Computed effects of side-chain changes in a nanobody against a Pedobacter DUF1735 domain-containing protein

A methionine in a loop is the most distinctive residue of this site: a long, nonpolar side chain surrounded mostly by polar and charged neighbors. The target is a DUF1735 domain-containing protein from Pedobacter, and the binder is a nanobody of 117 residues. Structures and outcomes alike are computed, not measured: each effect on binding is read from how a structure prediction model scores the interface. Whether any of these designs binds in reality is unknown.

Target sequence: MRLLQLKKNLFTKIAFMFLVAALTSSCSKDKNNVDDPRAGYPKTVTIEYKVTALSAGLTKLDIRYTNETGADTDLTDQALPFTKTVRKSVAYAESAVVSINSMLPGSAKLEIYVDGKPVASSSPSSQQYLSGIAQYAFH
Starting binder sequence: QVQLAESGGGLVQPGGSLRLSCSASGGTSGINRMGWYRQAPGKQRELVASIAWDDKGSTNYADSVKGRFTISRDNVEKRVYLEMNNLKPEDTAVYYCNAYDWMNNYWGQGTQVTVSS

Predicted structure:
Amino acid sequence: MRLLQLKKNLFTKIAFMFLVAALTSSCSKDKNNVDDPRAGYPKTVTIEYKVTALSAGLTKLDIRYTNETGADTDLTDQALPFTKTVRKSVAYAESAVVSINSMLPGSAKLEIYVDGKPVASSSPSSQQYLSGIAQYAFH
Amino acid sequence: QVQLAESGGGLVQPGGSLRLSCSASGGTSGINRMGWYRQAPGKQRELVASIAWDDKGSTNYADSVKGRFTISRDNVEKRVYLEMNNLKPEDTAVYYCNAYDWMNNYWGQGTQVTVSS
């Protein structure tokens, strides 16, 4: 139930949320022996957030990302392209999130990498008020 | 939910001034930026001015209003203001207050500004 607060906000379907409820989440498939999905946590990882413009007129926007303490850092009028690296210890099911707002039309790509591997992305587009989110839950 | 209430619109002659006010109530603690948009008949809604709700309060203005309009805020009362000076007939529109909290955009009902000679 700890993740319930996220479910009411239907973000884009690219955000991958991991609910570890016995019956749900997809829990789907895998069964090779009940390996404990929490094995190896907590662990220290390097998280990289990237935001790039996909439309010609989009040169800056507001960015929020999950920082080293697990809190949000808010940047206003941040120039694109944007890259930020944080190194932190993460728990099983903890989330890393990057969000944008420009109050203007445009398109952008948001990406999250963990230890160099891509783990989440989204490409929001709007004709009026661009905003968007990418999110990864550690599992 | 954030609720926005505008006031201060009206009829004014070219060269005149108006001050718009917008108050925010409800769950306002997450607001990242507030601003003013306007929509003239038959046109798309466009940004007029915005102000960040961070320590600096950085502002942005549409080119058509820069130097004539000033956006400001009152953090204690959760209000934003638009001082509009040297008004022109082209400024005639419904003006909407907007707030953004990283999840949703919130809009007021709008206040009419009419600049007519």
């Amino acid at each position: 139930m700890r993740l319930l607060q996220l479910k009411k906000n239907l973000f884009t379907k690219i955000a991958f949320m991991f609910l570890v409820a016995a019956l749900t989440s997809s829990c789907s498939k895998d069964k090779n022996n009940v390996d404990d999905p929490r094995a190896g946590y907590p662990k220290t990882v390097t998280i990289e957030y990237k935001v790039t413009a996909l439309s010609a007129g989009l040169t800056k926007l507001d960015i929020r990302y999950t920082n080293e303490t697990g809190a949000d850092t808010d940047l206003t009028d941040q120039a694109l392209p944007f890259t930020k690296t944080v190194r932190k210890s993460v728990a099983y099911a903890e989330s890393a999130v990057v969000s944008i707002n420009s109050m203007l039309p445009g398109s952008a790509k948001l990406e999250i990498y963990v230890d160099g591997k891509p783990v989440a992305s989204s490409s929001p587009s709007s004709q009026q008020y661009l905003s968007g989110i990418a999110q990864y839950a550690f599992h | 939910q954030v609720q926005l209430a505008e006031s201060g619109g009206g009829l004014v002659q070219p060269g005149g001034s108006l001050r718009l006010s917008c108050s925010a109530s409800g769950g306002t603690s997450g607001i990242n930026r507030m601003g003013w948009y306007r929509q003239a008949p038959g046109k798309q809604r466009e940004l007029v001015a915005s102000i960040a709700w961070d320590d600096k309060g950085s502002t942005n203005y549409a080119d058509s209003v820069k130097g004539r309009f000033t956006i400001s805020r009152d953090n204690v009362e959760k209000r934003v203001y638009l001082e509009m000076n040297n008004l022109k007939p082209e400024d005639t529109a419904v003006y909407y207050c907007n707030a953004y909290d990283w999840m949703n955009n919130y809009w007021g009902q709008g206040t009419q500004v009419t600049v007519s000679s």

Residues are numbered sequentially along each chain as shown, so the binder's numbers do not follow an antibody scheme. The methionine is the target's M103. In the starting model, four binder residues lie against it: R33 in CDR1, Y37 in the framework, S50 in CDR2 and N98 in CDR3. R33 also forms salt bridges with the target's D62 and D77. W102 in CDR3 covers a strand surface that includes the target's I63, R64 and I100, while D54 in CDR2 hydrogen-bonds to the target's T76. On the framework, N60 hydrogen-bonds to the target's K60 and D77, and W107 rests against the target's Y129. Each change below is made on the current lead, which at first is this starting design.

Predicted affinity for the target after N32Y: improved. Position 32 is in CDR1, where the asparagine makes one hydrogen bond to the target's D62. The tyrosine keeps that bond, adds another to the target's N101, and lies against D62 and T76. A larger side chain with both an aromatic ring and a hydroxyl probably suits this spot because it can add contact area without giving up polar bonding. The mutant becomes the current lead.

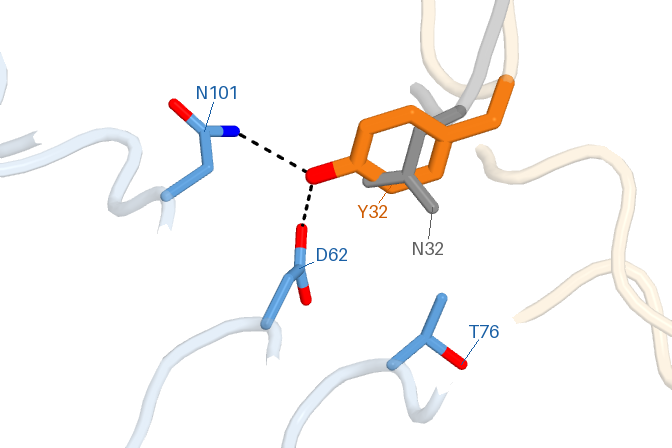
Close-up of N32Y, with the old side chain in gray, the new one in orange and the target's D62, T76 and N101 in blue. Each close-up shows one of several predicted models, with close polar atoms joined by dashes; the text follows the consensus of the predictions, so the two can differ.

Should the binder carry R33Y, its affinity for the target is predicted to fall sharply. R33, also in CDR1, bridges the target's D62 and D77 and touches M103. With tyrosine in its place, the model offers no placement of the binder that it trusts, so there are no new contacts to interpret. The likely reason is charge: tyrosine is neutral and cannot form a salt bridge with either aspartate. The change is dropped.

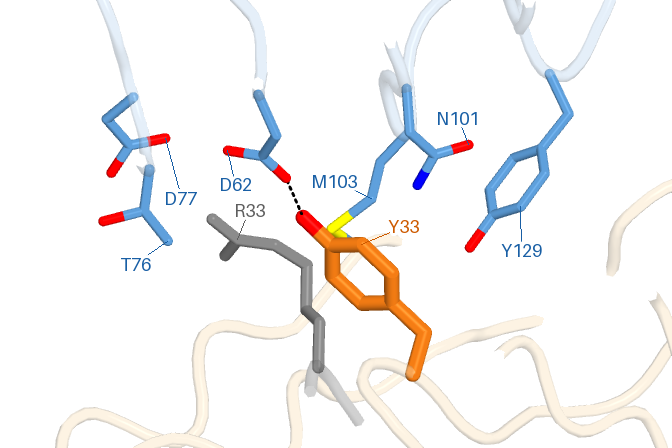
Close-up of R33Y, with the target's D62, T76, D77, N101, M103 and Y129 among the residues drawn.

The entry for R33V lists its predicted effect on binding as unfavorable. Valine is smaller than arginine and carries no charge, so the salt bridges to the target's D62 and D77 are gone. The binder is also modelled in a different position, where V33 rests against the target's A93 and A137. The loss of positive charge probably matters here too, since nothing at position 33 now answers the two aspartates. The current lead keeps R33.

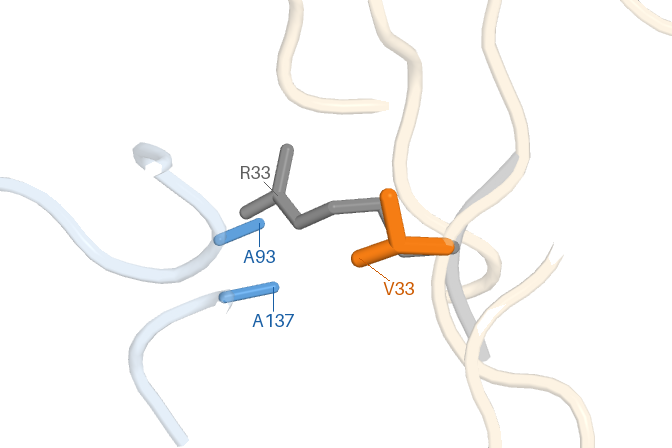
Close-up of R33V, with the old binder laid onto the new pose and the target's A93 and A137 drawn.

Variant Y100F, predicted target affinity versus the current lead: similar. Position 100 is in CDR3, where the tyrosine lies against the target's N101. The phenylalanine lies instead against S102 and M103. The change removes only a hydroxyl, and in this model that hydroxyl has no hydrogen bond to lose, which may be why the prediction barely moves. The aromatic ring is present in both versions. Y100 stays in the current lead.

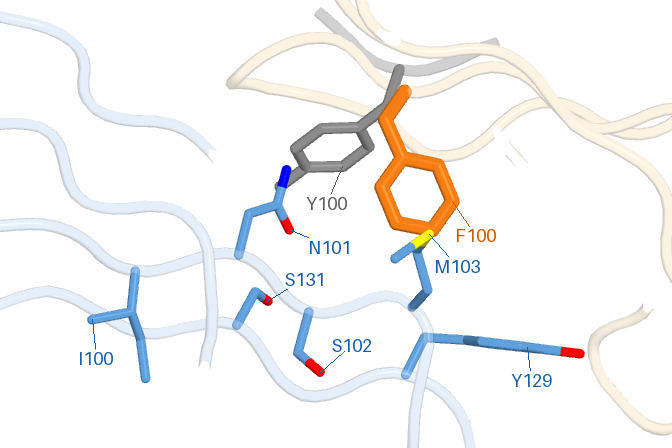
Close-up of Y100F, with the target's N101, S102, M103 and Y129 among the residues drawn.

Relative to the current lead, S58T is predicted to make the interaction with the target weaker. S58 is in CDR2, at the edge of the interface, with only marginal contact to the target's T76 and D77. The threonine adds one methyl group and settles against T76. On paper that is a small gain in contact, so the contacts do not explain the decline. The serine is retained.

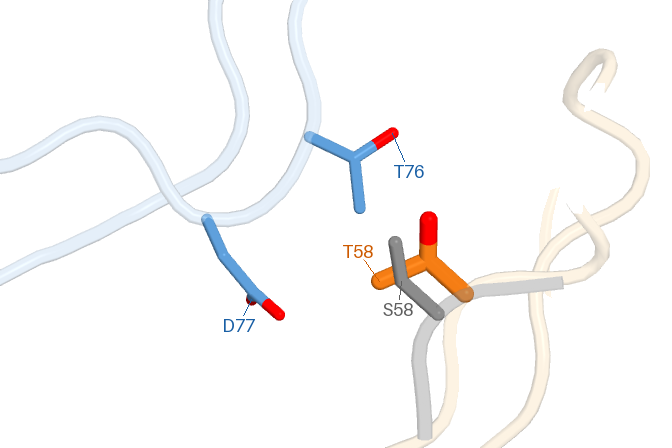
Close-up of S58T, with the target's T76 and D77 drawn.

Predicted affinity for the target after N105R: improved. Position 105 is near the end of CDR3, and the asparagine there has no steady contact with the target. The arginine hydrogen-bonds through its side chain to the backbone of the target's S102 and lies against Y129. Length is the probable advantage, as arginine can reach partners that the shorter asparagine does not. The mutant is the new current lead, now carrying both Y32 and R105.

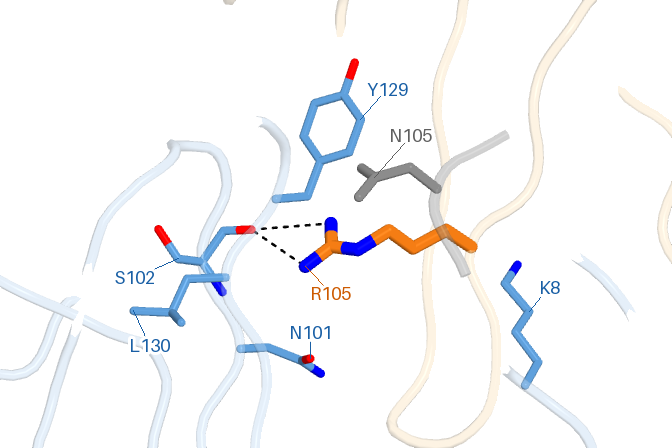
Close-up of N105R, with the target's N101, S102 and Y129 among the residues drawn.

Should the binder carry S58T, now tried with R105 present, its affinity for the target is predicted to hold steady. The threonine has slight contact with the target's D77 and none listed with T76. Elsewhere in CDR2, the binder's D54 now sits close to D77, and two negative charges near each other are normally unfavorable. That cost does not show in the outcome. The same change looked harmful on the earlier lead, so its effect is uncertain, and S58 stays.

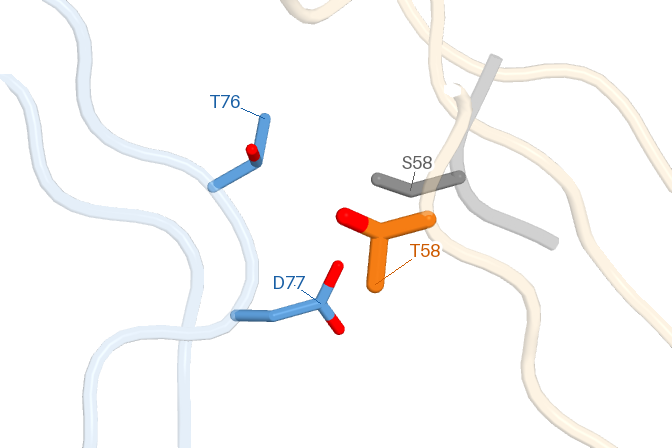
Close-up of S58T on the later lead, with the target's T76 and D77 drawn.

The entry for S58L lists its predicted effect on binding as unfavorable. Leucine replaces a small polar side chain with a larger nonpolar one, which lies against the target's D77. Around it, the binder's N98 gains contact with the target's M103 while N60 loses its own. A plausible reason for the decline is polarity: leucine's side chain offers a charged aspartate neither a hydrogen bond nor an opposite charge. The current lead is unchanged.

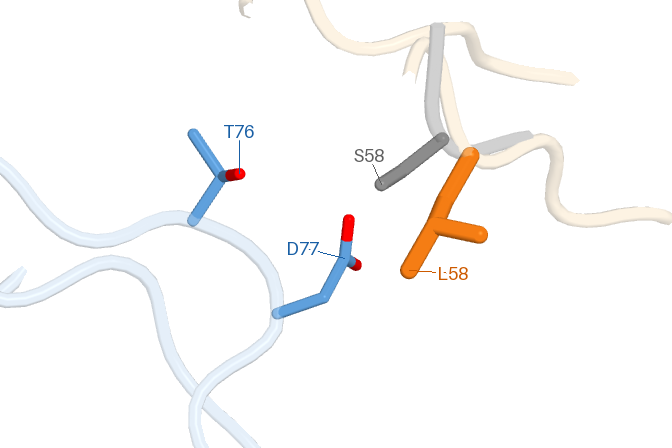
Close-up of S58L, with the target's T76 and D77 drawn.

Variant R33K, predicted target affinity versus the current lead: lower. This change keeps the positive charge in CDR1, and the model still shows salt bridges to the target's D62 and D77 and contact with M103. The one listed loss is elsewhere, where N60 no longer touches M103. Charge alone therefore seems insufficient. Arginine's broader charged group can form more hydrogen bonds at once than lysine's single amine, which may be what serves two aspartates better. R33 remains.

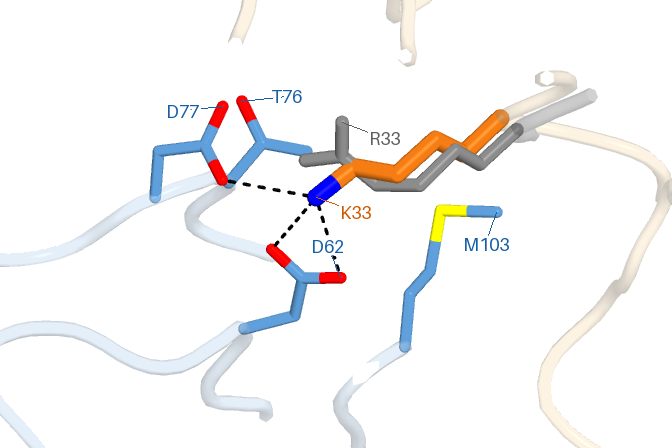
Close-up of R33K, with the target's D62, T76, D77 and M103 drawn.

Relative to the current lead, S58I is predicted to make the interaction with the target weaker. The isoleucine, like leucine, brings nonpolar bulk to this CDR2 position and rests against the target's D77. Other contacts shift as well: N98 reaches M103, Y100 reaches S102, and N60 withdraws from M103. Those gains do not rescue the prediction. The mismatch between a nonpolar side chain and a charged aspartate is again the likeliest reason. Serine stays at 58.

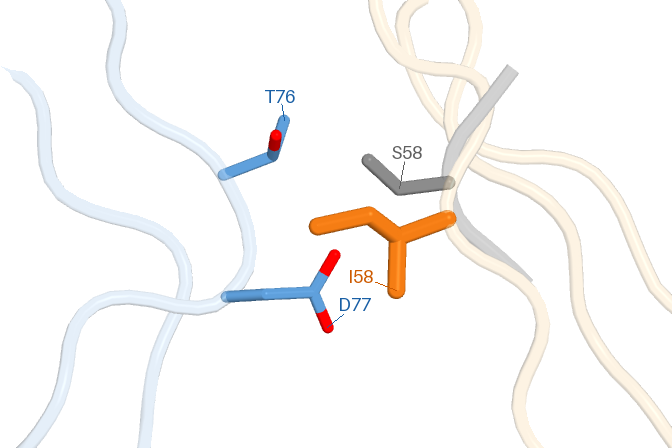
Close-up of S58I, with the target's T76 and D77 drawn.

Predicted affinity for the target after Y32V: improved. In CDR1, the valine gives up the tyrosine's hydrogen bonds to the target's D62 and N101 and its contact with T76, keeping only contact with D62. In CDR3, Y100 now hydrogen-bonds through its side chain to the backbone of the target's S102 and lies against that residue, and N98 touches M103. N60 loses its contact with M103. A smaller side chain at 32 may leave room for these CDR3 contacts, though the model does not prove it. The mutant becomes the current lead, with V32 and R105.

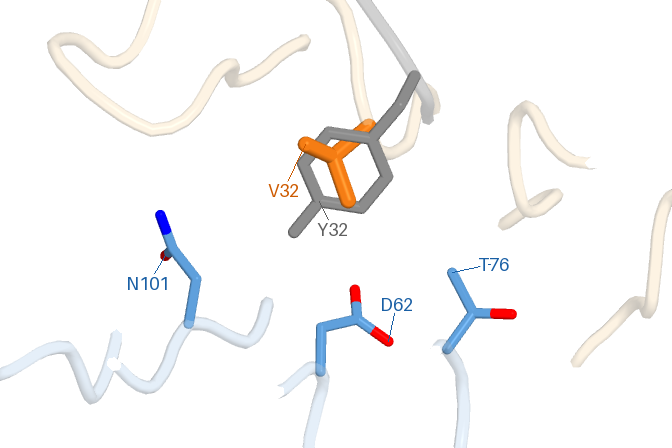
Close-up of Y32V, with the target's D62, T76 and N101 drawn.

Should the binder carry R33K, here tested beside V32, its affinity for the target is predicted to fall. Lysine again keeps the salt bridges to the target's D62 and D77 and the contact with M103, and it also lies against D62. The losses are elsewhere: D54 leaves T76, N60 loses its hydrogen bond to the target's K60, and Y100 loses its bond to the backbone of S102. As before, lysine's single amine is probably a poorer partner for two aspartates than arginine's wider group. R33 stays.

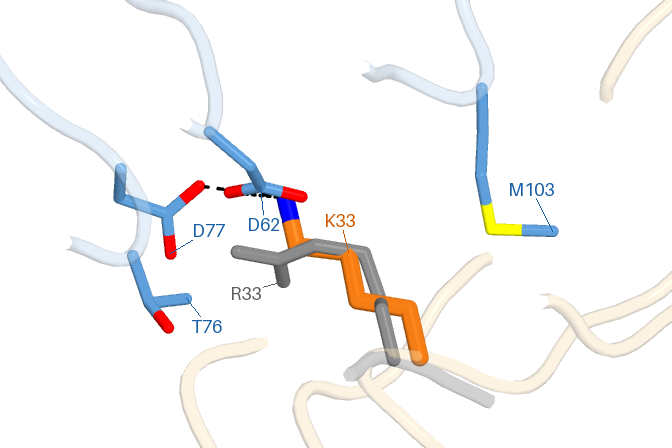
Close-up of R33K on the later lead, with the target's D62, T76, D77 and M103 drawn.

The entry for D101T lists its predicted effect on binding as null. D101 is in CDR3 and has only marginal contact with the target's N101. Threonine removes the negative charge and leaves that contact just as slight. A residue with so little contact probably has little influence on the interface, whichever of these two side chains it carries. The current lead keeps D101.

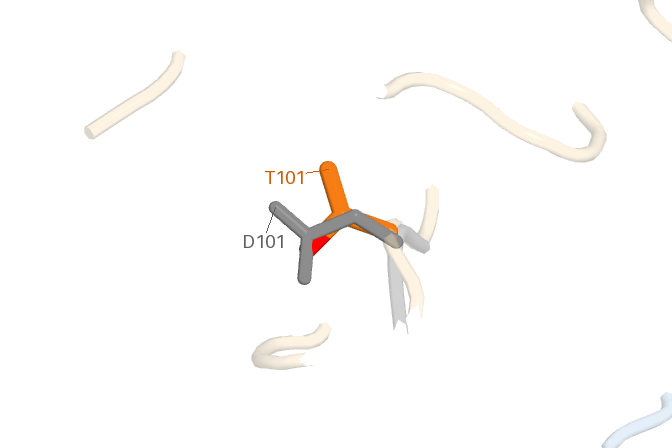
Close-up of D101T, with no target residue close enough to be drawn.

Variant R105K, predicted target affinity versus the current lead: lower. In the current lead, R105 in CDR3 hydrogen-bonds to the target's N101 and to the backbone of S102, and it rests against Y129. The lysine is modelled with every one of those contacts. The listed contacts therefore do not explain the drop, and the cause stays open. Arginine is kept.

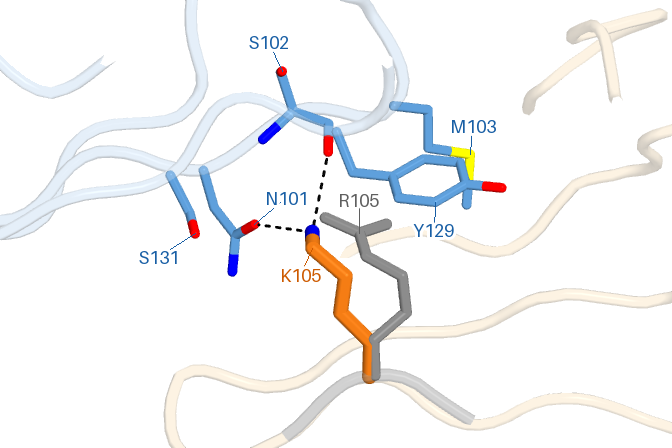
Close-up of R105K, with the target's N101, S102, M103 and Y129 among the residues drawn.

Relative to the current lead, A52V is predicted to make the interaction with the target neither stronger nor weaker. A52 is in CDR2 and lies against the target's T76, as does the slightly larger valine. Nearby, D54 loses its contact with T76, and N60 loses its hydrogen bond to the target's K60. Those losses might be expected to cost something, yet the prediction shows no clear penalty. The alanine remains.

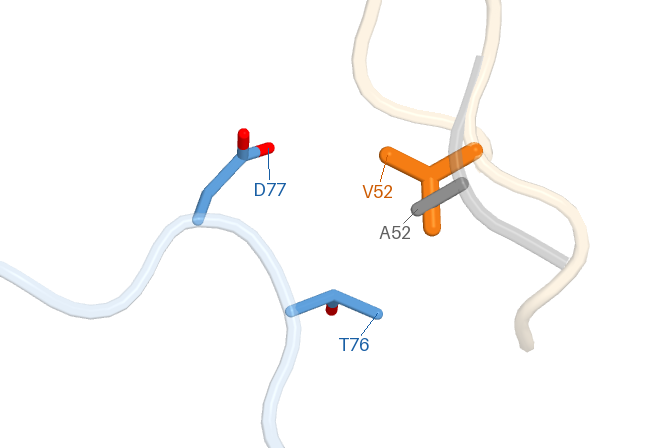
Close-up of A52V, with the target's T76 and D77 drawn.

Predicted affinity for the target after Y100R: greatly reduced. In the current lead, Y100 hydrogen-bonds to the target's D62 and to the backbone of S102, and lies against N101, S102 and M103. The arginine forms a salt bridge with D62 and still touches N101, but it loses S102 and M103. W102 gains a hydrogen bond to the target's S99 and another, from its own backbone, to N101, while V32 leaves D62 and D54 leaves T76. A new salt bridge evidently does not compensate, probably because the aromatic ring is lost. Y100 stays.

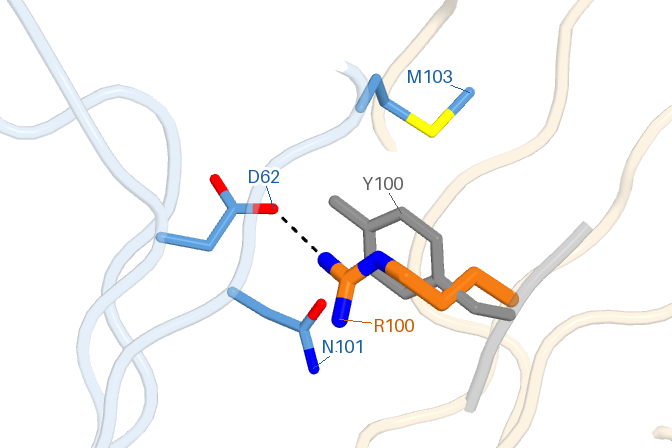
Close-up of Y100R, with the old binder laid onto the new pose and the target's D62, N101 and M103 drawn.

Should the binder carry S50I, its affinity for the target is predicted to fall sharply. S50 is in CDR2, with slight contact to the target's M103. The isoleucine makes fuller contact with that methionine, a nonpolar pairing that looks favorable in isolation. However, N60 loses its hydrogen bond to the target's K60, and Y100 loses its bond to the backbone of S102. The added bulk probably disturbs the surrounding fit. The serine is kept.

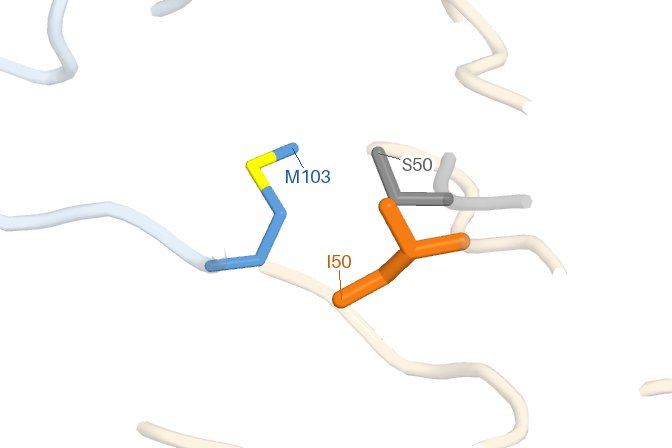
Close-up of S50I, with the target's M103 drawn.

The entry for R33N lists its predicted effect on binding as strongly unfavorable. Asparagine is polar but short and uncharged, and with it in CDR1 the model again settles on no placement it can trust. The salt bridges to the target's D62 and D77 cannot form without a positive charge, which is the probable reason. The current lead keeps R33.

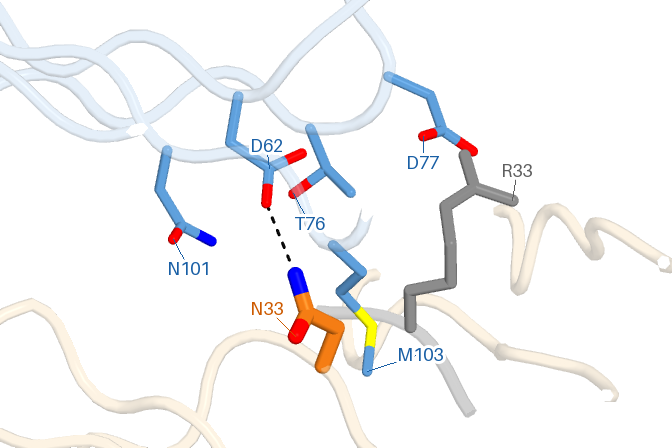
Close-up of R33N, with the target's D62, D77, N101 and M103 among the residues drawn.

The best design overall is therefore the one carrying V32 and R105, which differs from the start by N32V and N105R. Its affinity is predicted to be far better than that of the starting design, and the model is confident in its interface.

Final binder sequence: QVQLAESGGGLVQPGGSLRLSCSASGGTSGIVRMGWYRQAPGKQRELVASIAWDDKGSTNYADSVKGRFTISRDNVEKRVYLEMNNLKPEDTAVYYCNAYDWMNRYWGQGTQVTVSS

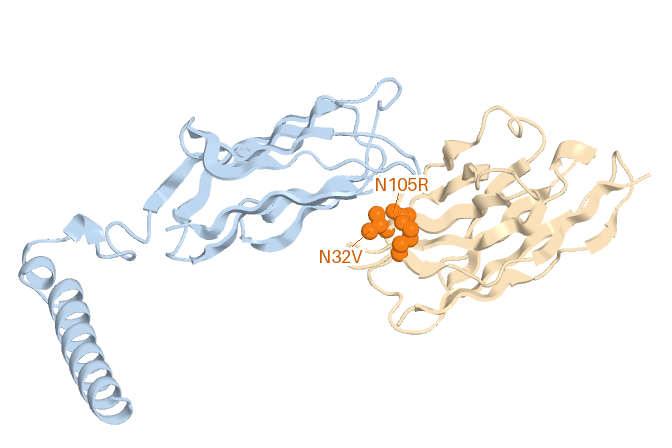
The whole final complex, with the target in pale blue, the binder in pale orange and the side chains that differ from the start as orange spheres.

What this target wants from a binder, as far as the predictions show, begins with arginine at position 33, facing the target's D62 and D77. Neutral replacements are all disfavored, and lysine falls short on both leads where it is tried. At position 100 the predictions favor an aromatic side chain near the target's N101, S102 and M103. Phenylalanine matches tyrosine on an early lead but is untested on the final one, while arginine is strongly disfavored.

Position 32 accepts more than one chemistry: tyrosine is favored over asparagine, and valine over tyrosine once R105 is present. Valine has not been tried without R105. At 105 a long, positively charged side chain is favored, with arginine preferred to lysine for reasons the contacts do not reveal. Positions 50 and 58 in CDR2 are best left as serine: isoleucine is disfavored at both, leucine is disfavored at 58, and threonine at 58 brings no gain. Positions 52 and 101 tolerate the single change tried at each. W102, Y37, D54 and N60 make substantial modelled contacts but were never varied, so their importance is only inferred. The main things to avoid are removing the charge at 33, losing the aromatic ring at 100, and adding nonpolar bulk at 50 or 58, even where it appears to gain contact.